Nanobody design against a TACK group HD/PDEase domain protein

The target was an HD/PDEase domain-containing protein from the TACK group of archaea, and the sequence used may represent just one domain.

Target sequence: MQWNLNNFTKLAFSRLIQPFGDNLNDVVKITKAFSYAASAYSGIFRNESHEPYINHAMKVALILTDELKVHDVDTICAAILHDAIEKSKEDSPVVEDLRSNFGDSIYDTIRILTEPKTNEENREKLLVKYFENISKGPKMPRFIKLADRLDNARFLKNDRKKEKALRYKEETQKYILPLAEKTDDTIALKLSIALYEIK

Starting nanobody: QVQLVESGGGLVQAGGSLRLSCAASGSISFSLLSGWYRQAPGKQRELVAAIIDEDKPRYADSVKGRFTLSRDNAKNTVYLQMNSLKPEDTAVYYCNVFFMSEYWGQGTQVTVSS

Folding the sequences together gives this model.
Amino acid sequence: MQWNLNNFTKLAFSRLIQPFGDNLNDVVKITKAFSYAASAYSGIFRNESHEPYINHAMKVALILTDELKVHDVDTICAAILHDAIEKSKEDSPVVEDLRSNFGDSIYDTIRILTEPKTNEENREKLLVKYFENISKGPKMPRFIKLADRLDNARFLKNDRKKEKALRYKEETQKYILPLAEKTDDTIALKLSIALYEIK
Amino acid sequence: QVQLVESGGGLVQAGGSLRLSCAASGSISFSLLSGWYRQAPGKQRELVAAIIDEDKPRYADSVKGRFTLSRDNAKNTVYLQMNSLKPEDTAVYYCNVFFMSEYWGQGTQVTVSS
């Protein structure tokens, strides 16, 4: 298996571990999460940008550490891994790998964050339940979902497919902004600004 | 299947030295995350030292200044030089490498007598 990391990915990893300093256990745990994610997202790109998908995961983690000052190691690991189940191949042992390597707390967070499969008829019902579960649940999934939406909103402002971007803005205003307002004022403001820039 | 093989453990008097080695039986990269854990009887396994990417080795506070971790990427081998050994360093020492998955050696016993 070939494993190619671009310069952004390497610099993001270096920057991500800095707040954890000399805490050997924390830095090793983040490194394991990064290594697993780099393999799990291998060959996946962000839509038409050709940017490696791992960069999205790293940006979500950097929003948490740098913009929101969240320095809990398990939250950062779960952020890096948040799409591992969604992006896994059908036969992948991803569930067993996440539990055995990272423990129940990180695994449960990723499970909560994994969106249900939807169709046109059931989308609204399933998304309402999905966001209600996150809203009523613990802080870790809430912060990660908010950071994930913030990075995606920032990414989509330059997207050539305006219909998709406007739908994403509408969903975020409906389901995510209320969650942000009850969770953290800083990310609520940042998310509002990012959504305004989608036109 | 890749296996990690440790060597260099044994019995040594307090103040003495041992050098642990760990090599892979197959093709695995030691260059992202490699190092050593230890587990004393009745205690949880604890991280001793690790090398992450091309950075300097990092150490647990309990061994800092006494243990030196080094890596030979050409030989897919990591070494733990253990100096000024104390009875509380007595444990089974496990080589650990992480690349996509976690790999463990079988462990090597280090016993430090008073």

The site was a largely helical surface near the target's N-terminus. At the start, the binder's CDR1 lay against target Trp3, Val28, Thr31, Lys32 and Ser35, while CDR2 covered Phe13 and the stretch from Gly21 to Thr31. CDR3 reached toward target Ser39 and Asn101, with binder Glu102 forming a salt bridge to target Lys32.

All structures and outcomes here were computed, and none was measured in an assay. Numbering is sequential along each chain and follows no antibody scheme. Each step mutated the parent sequence, meaning the best binder up to that point, and was compared with it.

Step 1. L32H + L33F + N96R made predicted binding much weaker. The CDR1 leucines had covered target Trp3, Val28, Thr31, Lys32 and Ser35, and CDR3 Asn96 had grazed target Lys32. The mutant could not be placed reliably, so its contacts are unknown. Rings may have fitted poorly where the leucines sat, or arginine may have repelled the lysine.

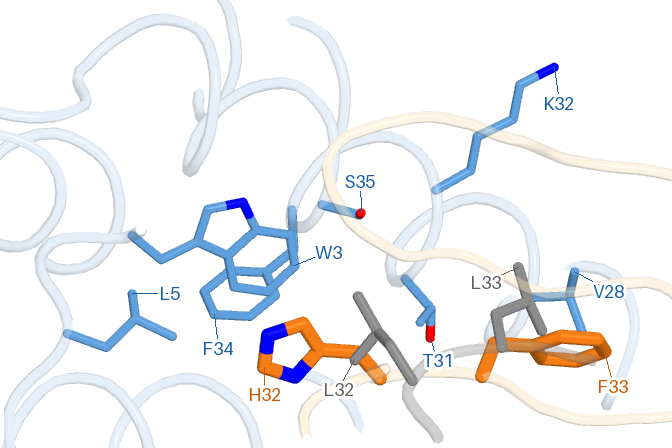
L32H + L33F near target Trp3, Val28, Thr31, Lys32 and Ser35, with old side chains gray, new ones orange and target residues blue. The close-ups each come from a single predicted structure, whose polar contacts are dashed; the discussion ignores those that don't recur across predictions.

Step 2. I52L + F98Y + F99L appeared detrimental to predicted binding. In CDR2, Leu52 kept target Phe13, Val27 and Thr31 but lost Val28. In CDR3, Tyr98 lost target Asn101, while Leu99 still met Trp3. Binder Met100 also gave up its backbone hydrogen bond to target Ser35, suggesting a less snug CDR3, though no single mutation could be blamed.

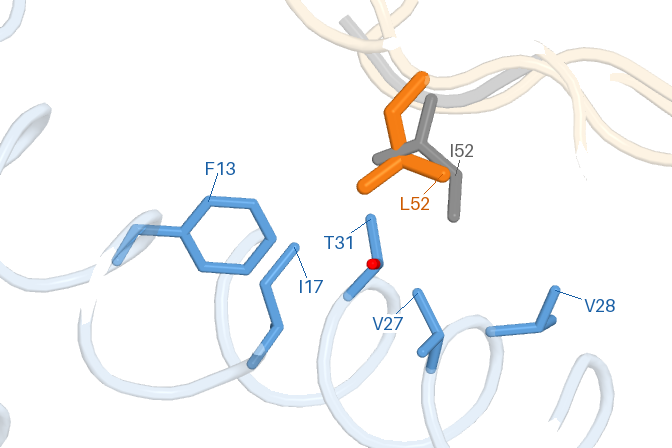
I52L beside target Phe13, Val27, Val28 and Thr31.

Step 3. After L32V + R58K, the binder was predicted to bind more loosely. The shorter Val32 retained target Trp3 but no longer reached Thr31 or Ser35. In CDR2, Lys58 lay against target Leu24 and Val27 as the arginine had, without its hydrogen bond to the Gly21 backbone. Either loss could have contributed, and the starting design remained the parent sequence.

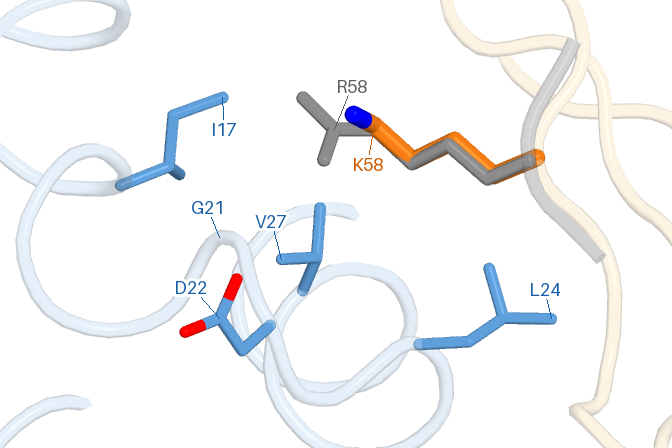
R58K near target Gly21, Leu24 and Val27.

Step 4. I52R + R58I made modelled binding much weaker, and no dependable pose emerged. Binder Ile52 had occupied a mostly nonpolar patch of target Phe13, Val27, Val28 and Thr31, where burying a charge would plausibly be costly. Isoleucine at binder position 58 also could not supply the arginine's hydrogen bond to target Gly21.

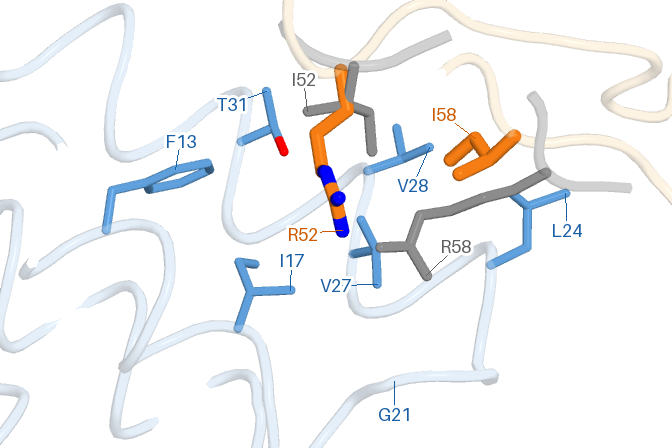
I52R + R58I near target Phe13, Gly21, Leu24, Val27, Val28 and Thr31.

Step 5. S34M + I52L + D53L appeared beneficial to predicted binding and became the parent sequence. Binder Asp53 had made no lasting contact, whereas Leu53 settled against target Phe13 and Phe34, aromatic rings better suited to a hydrocarbon than a carboxylate. Binder Leu52 kept target Val27 and Thr31, and CDR1 position 34 stayed off the interface. Binder Met100 gained target Tyr36 and moved its backbone hydrogen bond from Ser35 to Asn101. The new aromatic contacts offered the simplest explanation, although D53L was not tested alone.

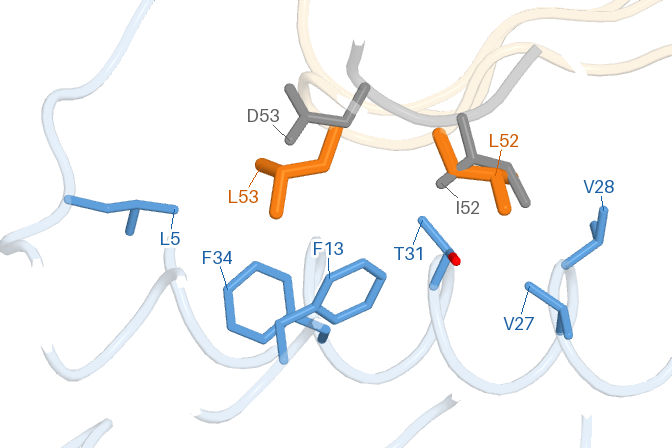
I52L + D53L against target Phe13, Val27, Thr31 and Phe34.

Step 6. After L33P + F98Y, the binder was expected to bind more loosely, and its pose shifted. Pro33 lost the leucine's hold on target Val28 and Lys32, meeting Trp3 and Thr31 instead. Binder Phe98 had rested on target Lys32, Ser35, Tyr36 and Asn101, but Tyr98 lay by Trp3 and Met1, hydrogen bonding to the latter's backbone. Proline's constrained backbone or tyrosine's added hydroxyl may have upset the fit.

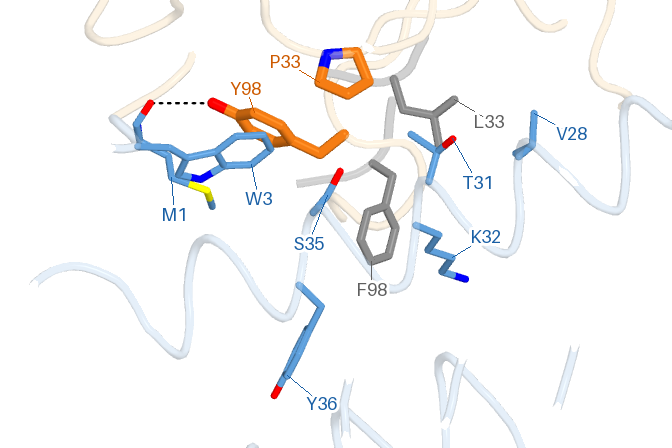
L33P + F98Y among target Met1, Trp3, Val28, Lys32, Ser35 and Tyr36.

Step 7. L32Y + A50Q made predicted binding much weaker, leaving no trustworthy model of the complex. Binder Leu32 had sat against target Trp3 and Ser35, and CDR2 Ala50 had just brushed Val28. Both replacements were larger and more polar, so crowding was a plausible cause. As in step 1, a ring at binder position 32 accompanied the loss of a clear pose.

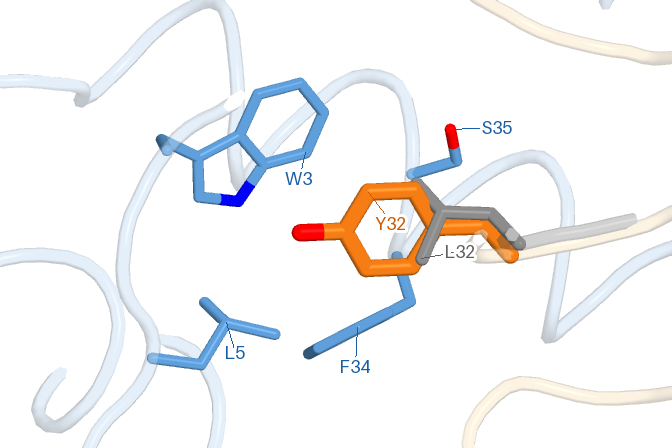
L32Y near target Trp3, Leu5, Phe34 and Ser35.

Step 8. F30N + S101R appeared beneficial to modelled binding, and both mutations were carried forward. In CDR1, Phe30 had lacked a steady partner, while Asn30 lay against target Trp3 and formed a backbone hydrogen bond with it. In CDR3, Arg101 only skimmed target Asn101, as the serine had. The contacts pointed toward a better-seated CDR1, without isolating either mutation.

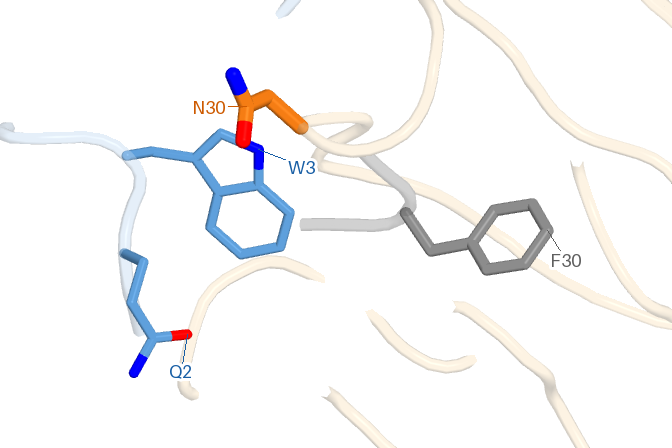
F30N beside target Gln2 and Trp3, with the old binder overlaid on the new pose.

Step 9. After S31V + K56I, the binder was predicted to bind tighter, and this became the parent sequence. CDR1 Ser31 had grazed target Trp3, but Val31 made no consistent contact, nor did either residue at CDR2 position 56. Binder Arg58 even lost its hydrogen bond to target Gly21 and its close fit against Leu24 and Val27. The contacts did not explain the gain.

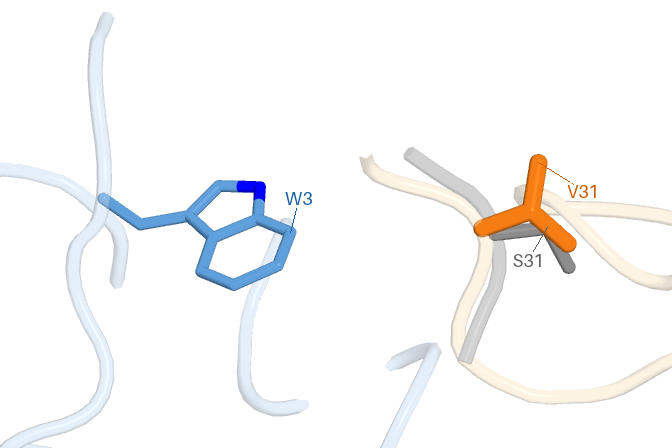
S31V near target Trp3.

Step 10. L33Q + E102D made predicted binding essentially no different, and the parent sequence was kept. Gln33 covered target Val28, Thr31 and Lys32 just as leucine had, and the shorter Asp102 preserved the salt bridge to Lys32. Binder Leu32 lost touch with target Leu5. Glutamine's flexible chain could apparently stand in for leucine at this partly polar spot.

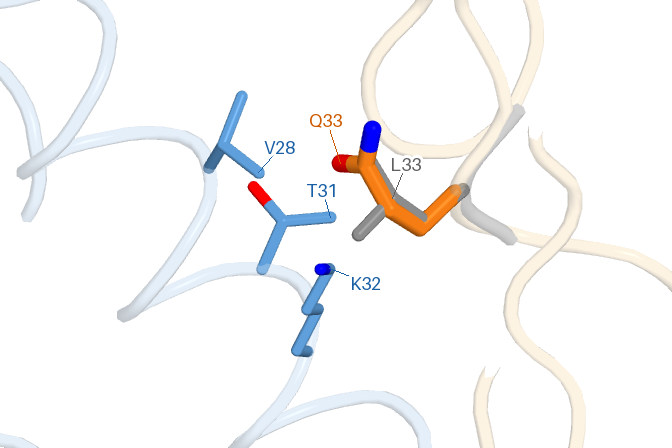
L33Q against target Val28, Thr31 and Lys32.

Step 11. L53I + R101W appeared strongly detrimental to predicted binding. Ile53 retained target Phe13 and Phe34, while binder Trp101 pressed against target Asp97 and Ser100, where the arginine had merely brushed Asn101. Elsewhere, binder Glu54 lost the salt bridge it had by then formed with target Lys10, Leu52 lost target Phe13, and Leu32 lost target Leu5. A bulky ring on that polar edge may have strained the wider interface.

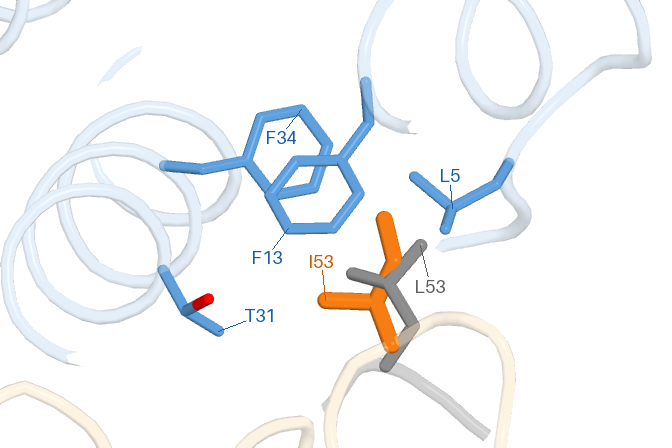
L53I beside target Leu5, Phe13, Thr31 and Phe34.

Step 12. After L32V + L52F + M100L, the binder was expected to bind far more loosely. Val32 traded target Leu5 for Thr31, Phe52 added target Val28, and Leu100 moved its backbone hydrogen bond from target Asn101 to Tyr36. Meanwhile, binder Leu33 lost target Thr31 and Lys32, and framework Leu47 lost target Val28. The larger ring may have pushed other binder residues off the helix, though the three mutations were not separated.

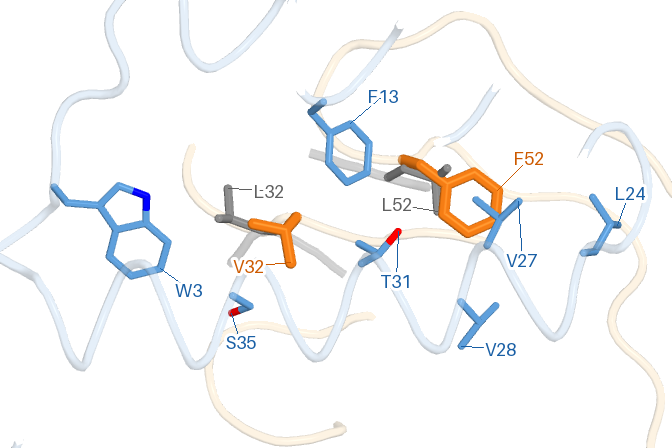
L32V + L52F among target Trp3, Phe13, Val27, Val28, Thr31 and Ser35.

Step 13. L53F + R58G left modelled binding about the same and was not retained. Phe53 kept target Phe13 and Phe34 and extended to Leu5 and Lys10, while binder Arg101 gained a salt bridge to target Asp97. Binder Arg58 had been only lightly engaged, and glycine left just a faint contact with target Leu24. The arginine seemed dispensable by this stage, unless gains elsewhere masked its loss.

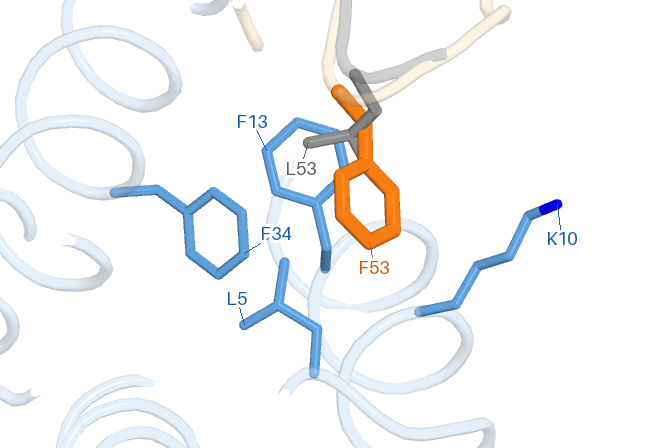
L53F against target Leu5, Lys10, Phe13 and Phe34.

Step 14. L53I + M100R appeared inconsequential for predicted binding, so the parent sequence stood. Ile53 again held target Phe13 and Phe34. Arg100 preserved methionine's contacts with target Tyr36 and Ser39 and the backbone hydrogen bond to Asn101, and added a hydrogen bond to Ser39. Its long chain seemed an adequate substitute. Tolerance of L53I here made R101W the likelier cause of the decline in step 11.

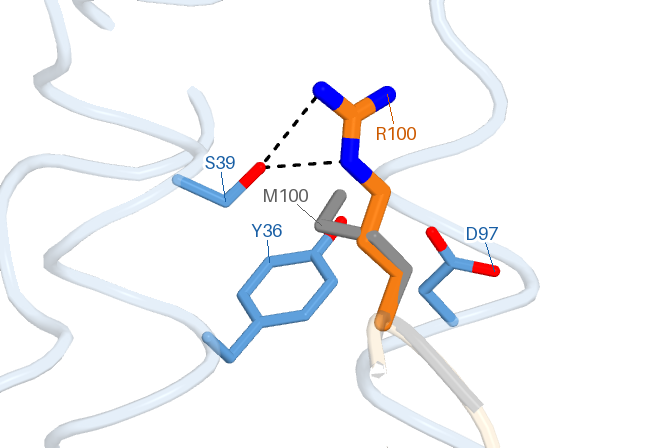
M100R near target Tyr36, Ser39 and Asp97.

Step 15. After N30I + M100Q + R101L, the binder was predicted to bind more loosely. Ile30 only grazed target Trp3, against which asparagine had rested. Gln100 kept the backbone hydrogen bond to target Asn101 and added a hydrogen bond to Ser39, but lost Tyr36. Binder Leu101 sat loosely by polar target Asp97, Ser100 and Asn101. Reduced contact with the two aromatic residues may have outweighed the new bond.

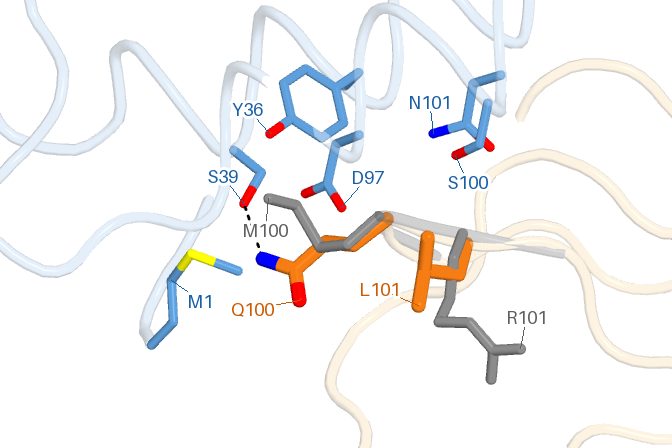
M100Q + R101L near target Tyr36, Ser39, Asp97, Ser100 and Asn101.

The best design overall came from step 9 and carried F30N + S31V + S34M + I52L + D53L + K56I + S101R. Its predicted binding was far stronger than that of the starting nanobody, and its interface was modelled with confidence.

Final nanobody: QVQLVESGGGLVQAGGSLRLSCAASGSISNVLLMGWYRQAPGKQRELVAAILLEDIPRYADSVKGRFTLSRDNAKNTVYLQMNSLKPEDTAVYYCNVFFMREYWGQGTQVTVSS

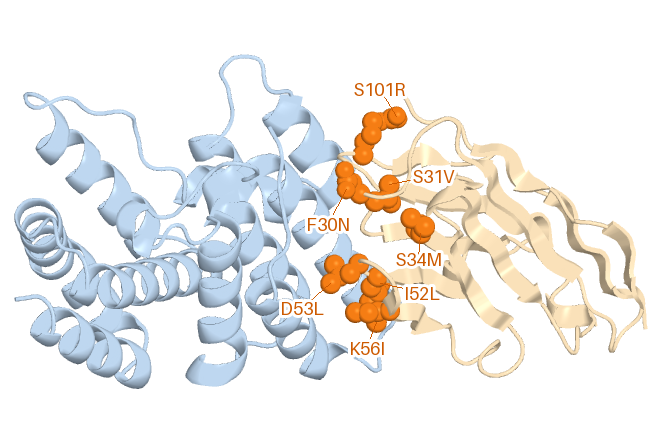
The whole final complex, with the target pale blue, the binder pale orange and side chains that differ from the start as orange spheres.

The predictions favored a core of medium-sized hydrophobic side chains. Binder Leu32 covered target Trp3, Leu5, Phe34 and Ser35, while Leu33, Leu47 and Leu52 lined the helix from target Leu24 to Lys32. Binder position 53 suited a hydrophobe against target Phe13 and Phe34, with leucine, isoleucine and phenylalanine all appearing workable. Position 33 also accepted glutamine.

Around that core, the predictions favored binder Asn30 beside target Trp3, Phe98 against target Lys32, Ser35, Tyr36 and Asn101, and a long methionine or arginine at binder position 100 lying on target Tyr36 and Ser39. Acidic residues at binder positions 54 and 102 paired with target Lys10 and Lys32, respectively.

The choices to avoid, each seen only in combination with other mutations, were rings or valine at binder position 32, proline or phenylalanine at 33, arginine or phenylalanine at 52, tyrosine at 98, and tryptophan or leucine at 101.